Nanobody variants against a ChrR-like cupin domain-containing protein

The starting design is a nanobody (VHH) modelled against a ChrR-like cupin domain-containing protein from Bacillaceae, which it meets with all three CDR loops. All structures are computed, and each statement about binding rests on a predicted score for the interface, with nothing measured.

Target sequence: MSEKAVQQRESRYVPASKEWKPLPFEGVFLKTLYRFEEGGSTVLIKMEPNSSFPLHTHPADEEVYVIEGEVRVGKYQLSQGDYLFTPQETIHAPFTREGCILFARSSKALEFLKKEKNTRGEKQ

Starting nanobody: QLQLVESGGGLVQAGGSMRLSCAASRNVLNYLMGWHRQAPGKQRELVAKIFLEKPDYADSVKGRFTISRDNTKNTVYLQMNSLKVEDTAVYYCAAERILSERVYWGQGTQVTVSS

Backbone model:
């Protein structure tokens, strides 16, 4: 039974000409390269200058490689050619001042966090 | 798999109001939720979508329709006001997991606006 599912794994080809898909938040674009059976993916992420990815966590480990530009992930400032391994359950919201293109991989889908209260301690 | 069930459709007079509900089988916080509609002989079109707390609307419904969500009930709503005959369509709930190319669809609910 399960061996038939493994037999269906095929190479995934994605041409460089694949269009960027805008994500439903400002300045962030997606190119999906591969989807894992566990629900995660390998993607290219393009972020325009002064954009951020919403606060989220990864149920599985995440790998990020900076193809172009720079991005701040938690306490780490990454630039072109840098690699960051992020252990599962880490919470972050990547931000770029100059813009970037990232290669990112995690075997399980990320989870956006429900805002129970402002983590910056903001008041009304 | 994620299941979506629409409800709240029916017959309404032009100028009237109606609220559609879309109940999801599990938490949909991580999904781009949307309402689409399809009139007979027409292509399905986006009406409204919402990710987290940010809604977006088709021009034809701005100011008349409001999309909202209640994540504690795994439910998305479409409040439709100032209804017009041209709003007559089957309305479908859609959910797309962010960073995914997979879209889940509900069965649809009929909205009929009489003049």
């Amino acid at each position: 039974m399960s061996e038939k599912a493994v037999q269906q794994r095929e190479s995934r080809y994605v041409p460089a000409s694949k269009e960027w898909k805008p994500l439903p938040f400002e300045g962030v674009f997606l190119k999906t390269l591969y989807r894992f059976e566990e629900g995660g993916s390998t993607v290219l992420i393009k972020m325009e200058p002064n954009s951020s990815f919403p606060l989220h966590t990864h149920p599985a480990d995440e790998e990020v490689y900076v193809i172009e530009g720079e991005v701040r992930v938690g306490k780490y400032q990454l630039s072109q050619g840098d690699y960051l391994f992020t252990p599962q359950e880490t919470i972050h919201a990547p931000f770029t001042r100059e813009g970037c293109i990232l290669f990112a991989r995690s075997s399980k889908a990320l989870e956006f966090l429900k805002k129970e209260k402002n983590t910056r301690g903001e008041k009304q | 798999q994620l299941q979506l069930v629409e409800s709240g459709g029916g017959l309404v007079q032009a100028g009237g109001s109606m609220r559609l509900s879309c109940a999801a089988s599990r938490n949909v916080l991580n999904y781009l939720m949307g309402w689409h509609r399809q009139a007979p002989g027409k292509q399905r079109e986006l009406v409204a979508k919402i990710f987290l707390e940010k809604p977006d609307y088709a021009d034809s419904v701005k100011g008349r329709f409001t999309i909202s969500r209640d994540n504690t009930k795994n439910t998305v709503y479409l409040q439709m006001n100032s209804l017009k005959v041209e709003d007559t369509a089957v309305y479908y709930c859609a959910a797309e997991r962010i960073l995914s190319e997979r879209v889940y669809w509900g069965q649809g609910t009929q909205v009929t606006v009489s003049s």

Residues are numbered sequentially along each chain, without an antibody scheme. In CDR1, L29 lies against target K114 and L32 against target P24, while N30 contacts target E111 and F112 and hydrogen-bonds to the F112 backbone. F51 of CDR2 covers target P24, F25 and F112. In CDR3, R97 touches target A109 and bonds to the L110 backbone, I98 meets target P24 and F112, and L99 sits among target L23, L30 and L110. Binder E96 and E101 form salt bridges with target K21 and R35, respectively. Every change is made in the nanobody, on the best design so far, called the parent sequence.

1. E96Y/L99G is predicted to bind much more weakly than the starting design. Tyrosine removes the charge that pairs with target K21, and glycine removes the side chain lodged among target L23, L30 and L110. Either loss could be responsible, and the variant cannot be placed reliably on the target. The parent sequence is kept.

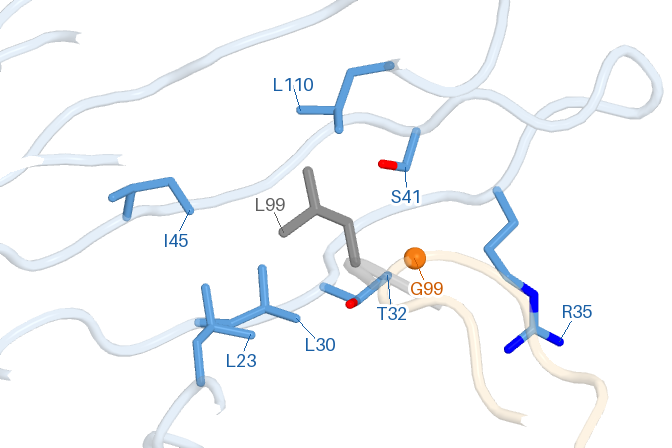
L99G is laid onto the earlier design's pose near target L23, L30 and L110, with the old side chain in gray, the new residue in orange and target residues in blue. Dashes in these pictures mark polar contacts in a single prediction; the description keeps to bonds found in a majority of the models.

2. N30V lowers predicted affinity and is dropped. The model gives no dependable pose, but a valine side chain cannot reproduce the hydrogen bond from asparagine to the backbone of target F112. This exposed stretch of target strand probably favors a polar partner.

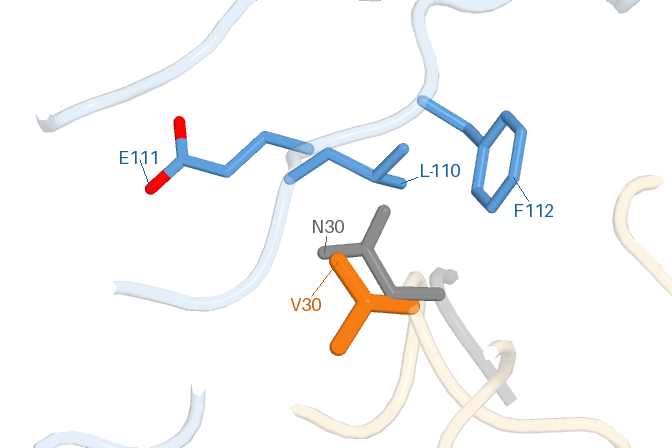
N30V is shown beside target L110, E111 and F112.

3. F51Y ranks far worse, leaving the parent sequence unchanged. Phenylalanine rests on a nonpolar patch formed by target P24, F25 and F112, and tyrosine adds only a hydroxyl. That group may lack room or a hydrogen-bond partner, although the variant's placement is too uncertain to tell.

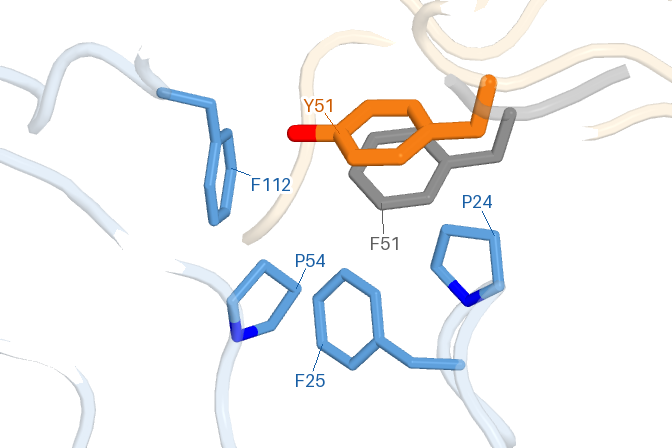
F51Y is shown with target P24, F25, P54 and F112.

4. N30S/E101D is predicted to bind more tightly and becomes the parent sequence. Serine keeps the hydrogen bond to the target F112 backbone while giving up the packing that asparagine makes on E111 and F112. At binder position 101, the shorter acid pairs with target K21 in place of R35. The gain could come from the more compact hydrogen-bond donor, the relocated salt bridge or both.

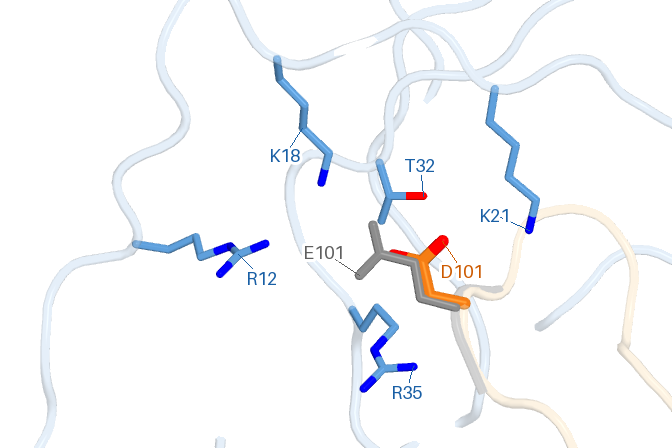
E101D is shown among target K21, T32 and R35.

5. With P55T/R97I/S100N, predicted affinity increases, and all three changes are carried forward. Whereas the S100 backbone bonds to target K21, that of N100 bonds to target R35. The asparagine also lies against R35 and G39 and hydrogen-bonds to the backbone of G39 and G40, where the absence of side chains plausibly gives an amide easy access. I97 loses arginine's bond to target L110 and only grazes G39 and A109, and binder position 55 makes no lasting contact before or after. Elsewhere, binder S30 gains packing on target E111, and the L99 backbone gains bonds to target T32 and S41. The network around N100 is a likely contributor, but its effect is not isolated.

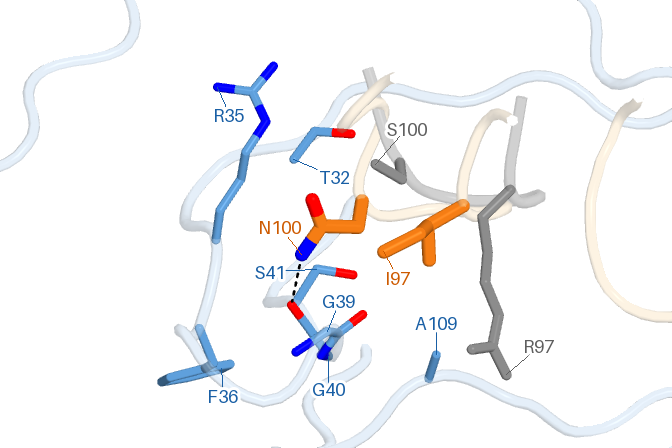
S100N and R97I are shown with target R35, G39, G40 and A109.

6. K54I/E96H/N100G is far inferior by the score and is set aside. H96 loses the salt bridge to target K21 and finds no stable substitute. G100 trades the contacts with target R35, G39 and G40 for a backbone bond to K21, and binder L99 loses its contacts with target L23 and T32. There is some new packing: I54 rests on target F25, where lysine only brushes P24 and E26, and binder D101 lies against target T32 and R35. The CDR3 losses appear to outweigh these gains, though no single change can be blamed.

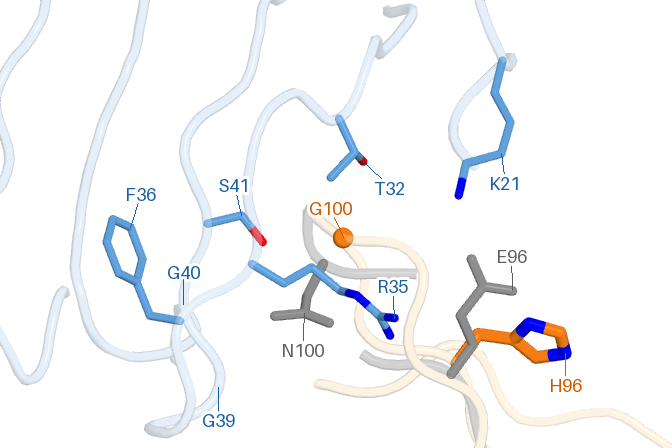
N100G and E96H are shown with target K21, R35, G39 and G40.

7. D101G ranks better and is adopted as the parent sequence. Aspartate makes a salt bridge with target K21 and a hydrogen bond to T32, whereas glycine just skims R35. The bond from the binder L99 backbone to target S41 also disappears. The contacts do not explain the improvement, though glycine might let the loop settle with less strain.

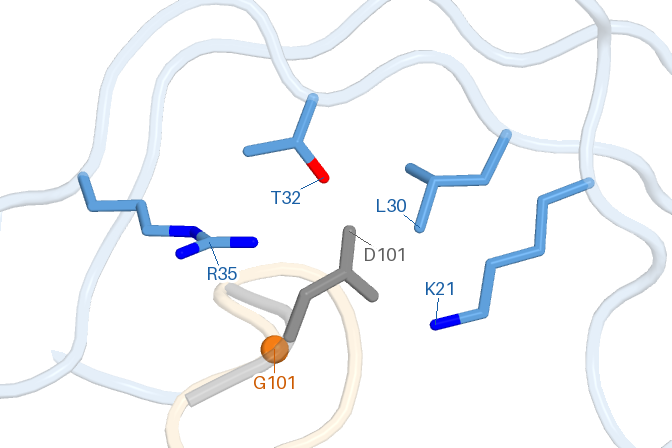
D101G is shown near target K21, L30, T32 and R35.

8. G101N leaves predicted affinity about the same, so glycine stays. Asparagine replaces the faint contact with target R35 by a hydrogen bond to target T32. Such a bond may do little more than repay the cost of taking both polar groups away from water.

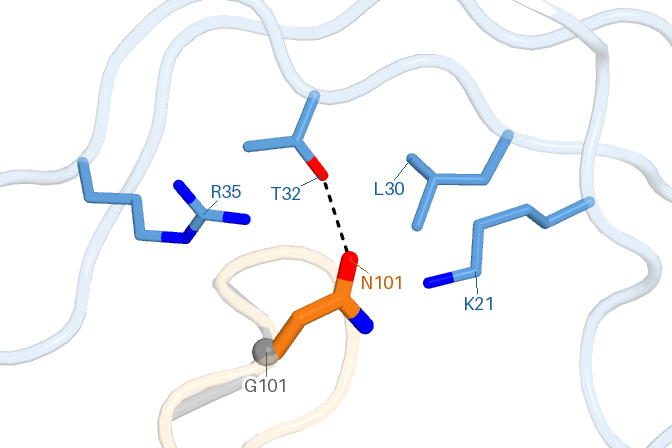
G101N is shown near target K21, L30, T32 and R35.

9. Predicted affinity is lower for S30I/K54Y, and neither change is kept. Isoleucine loses serine's bond to the target F112 backbone and its packing on E111, making only glancing contact with A109, L110 and F112. Y54 lies against target P24 and F25, a fuller contact than lysine makes. The result agrees with design 2 in suggesting that binder position 30 needs a polar side chain, although the tyrosine may also contribute.

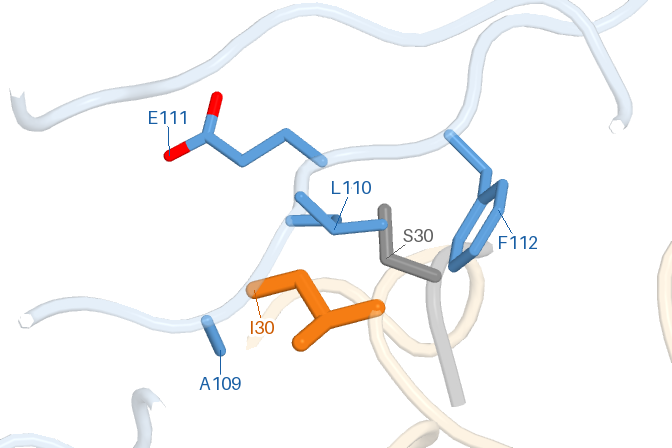
S30I is shown beside target A109, L110, E111 and F112.

10. F51Y/L99F/G101P is predicted to bind far more weakly and is discarded. No reliable complex emerges. In the parent sequence, L99 fits among target L23, L30, V43, F53 and L110, where phenylalanine may be too bulky, and proline in place of G101 could restrict the loop. However, F51Y alone carries a large penalty in design 3, so this result says little about the other two changes.

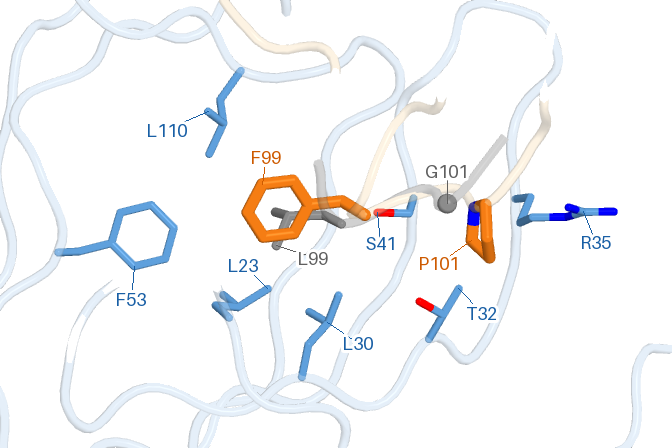
L99F and G101P are shown with target L23, L30, R35, F53 and L110.

11. L29R/G101E/V103I ranks about level with the parent sequence, which is retained. E101 forms a salt bridge with target K21, lies against target L30 and bonds to T32, and the binder L99 backbone regains its bond to target S41. R29 gives up leucine's packing on target K114, perhaps through charge repulsion, and scarcely reaches F112. Binder L52 shifts from target P54 to F112, while position 103 has no steady contact as either residue. The gains and losses may cancel, or each may matter little.

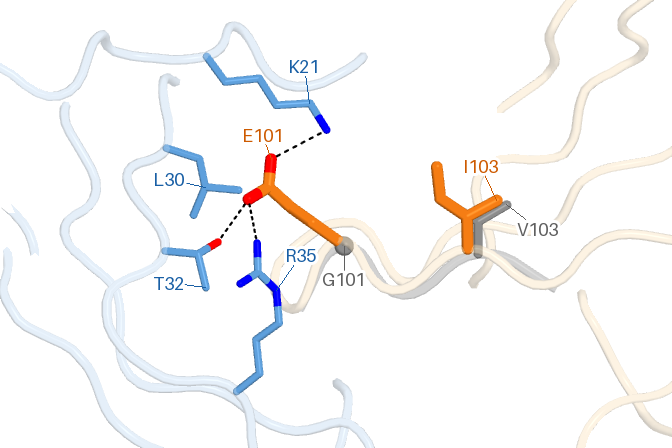
G101E and V103I are shown with target K21, L30, T32 and R35.

12. Predicted affinity decreases sharply with F51G/I97E/N100M, and the design goes no further. Its pose is uncertain, so only the parent sequence offers clues. Glycine removes the ring covering target P24, F25 and F112, glutamate puts a charge where I97 now rests on target G39, and methionine lacks the amide that bonds to the backbone of target F36, G39 and G40. Any of these could account for the decline.

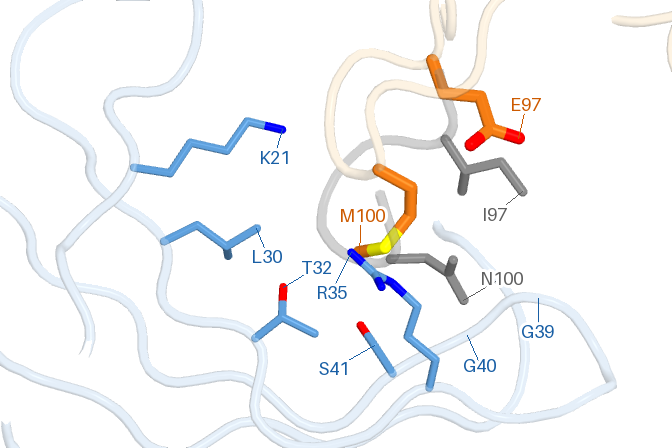
N100M and I97E are shown with target R35, G39, G40 and S41.

13. L99V ranks far worse and is rejected. Valine still touches target L30 and V43, but it loses L23, F53, L110 and the backbone bond to T32. Binder I97 also comes away from target G39. Since both side chains are hydrophobic, this single change points to reach and shape: valine is shorter, branches next to the backbone and apparently cannot fill the pocket.

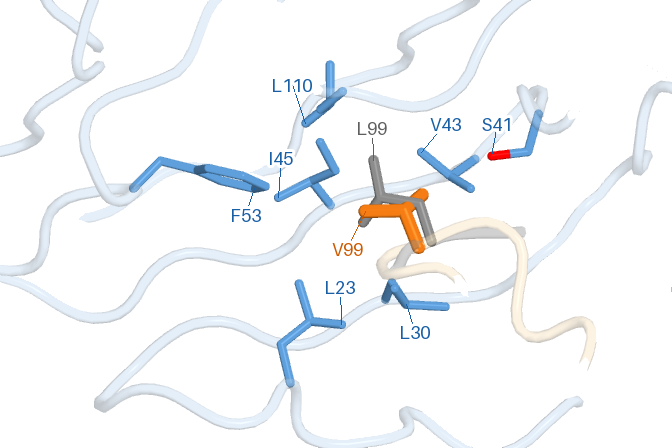
L99V is shown among target L23, L30, V43, F53 and L110.

14. L29I/E53D/N100D is inferior by the score, and the parent sequence stands. I29 preserves the packing on target K114, but the shorter D53 loses the salt bridge that binder E53 makes with that lysine. D100 keeps its contacts with target R35 and adds a salt bridge there, yet loses the bonds to the F36, G39 and G40 backbone, probably because a carboxylate cannot donate hydrogen bonds. Binder L52 also leaves target P54. The cost cannot be divided among the changes.

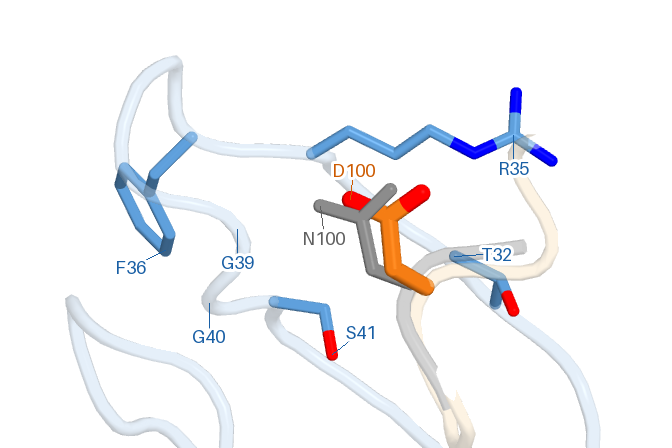
N100D is shown with target R35, F36, G39 and G40.

15. L29E is predicted to bind about as tightly as the parent sequence and is not adopted. A salt bridge with target K114 replaces leucine's packing on the same residue. Binder L52 moves from target P54 to F112, and binder R102 loses its bonds to the backbone of target F36 and E37. The new charge pair brings no net benefit, possibly because water competes for it or the other shifts offset it.

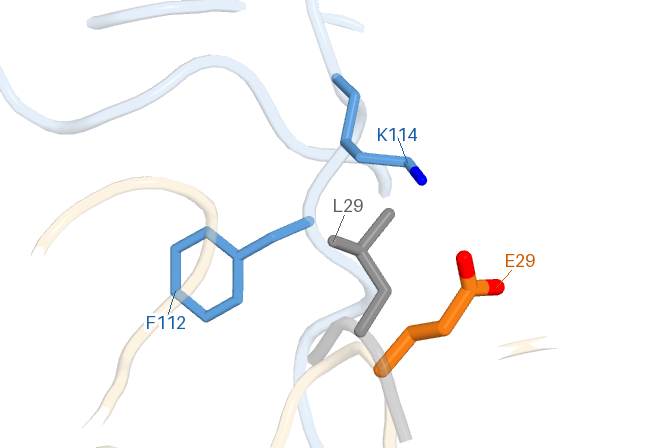
L29E is shown beside target F112 and K114.

16. With L29Q, predicted affinity is essentially unchanged, and leucine remains. Glutamine exchanges the packing on target K114 for a hydrogen bond to the F112 backbone, while binder R102 loses its bond to target F36. Binder position 29 thus seems to accept quite different kinds of contact.

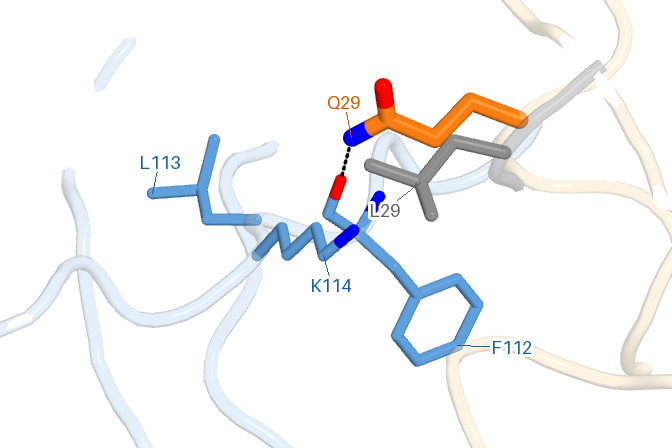
L29Q is shown beside target F112, L113 and K114.

The best design overall is design 7, which carries N30S/P55T/R97I/S100N/E101G relative to the start. It ranks far better than the starting design, and its interface is predicted with moderate confidence.

Final nanobody: QLQLVESGGGLVQAGGSMRLSCAASRNVLSYLMGWHRQAPGKQRELVAKIFLEKTDYADSVKGRFTISRDNTKNTVYLQMNSLKVEDTAVYYCAAEIILNGRVYWGQGTQVTVSS

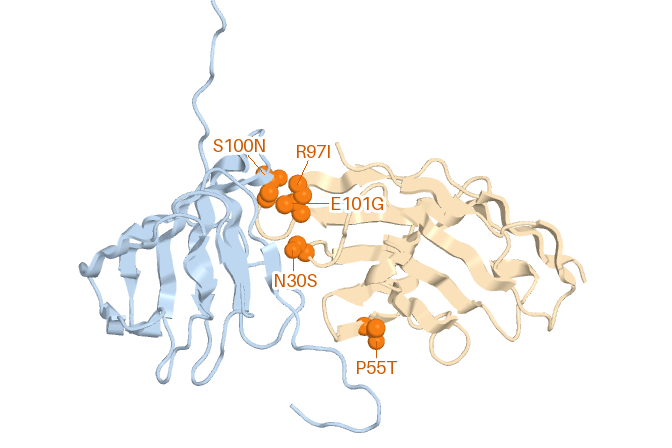
The whole final complex is shown with the target in pale blue, the binder in pale orange and the side chains that differ from the start as orange spheres.

For this target, the predictions favor a binder with two closely fitted hydrophobic anchors. One is leucine at position 99, reaching into the pocket of target L23, L30, V43, F53 and L110. The other is phenylalanine at position 51, on target P24, F25 and F112. Even the conservative changes L99V and F51Y each greatly lower predicted affinity. Binder L32 and I98 adjoin the second anchor but are untested.

Around these anchors, the predictions favor compact polar side chains that bond to exposed target backbone: serine or asparagine at binder position 30 for target F112, and asparagine at position 100 for target F36, G39 and G40. Binder E96 and E53, paired with target K21 and K114, also appear worth keeping, although the evidence for them and for N100 comes only from combined changes. Binder position 29 is tolerant, and at position 101 glycine and asparagine rank alike, with aspartate below glycine. The changes to avoid are those that reshape either anchor, put a branched nonpolar residue at position 30 or remove the amide at position 100. An added salt bridge or hydrogen bond at the tolerant positions does not by itself raise predicted affinity.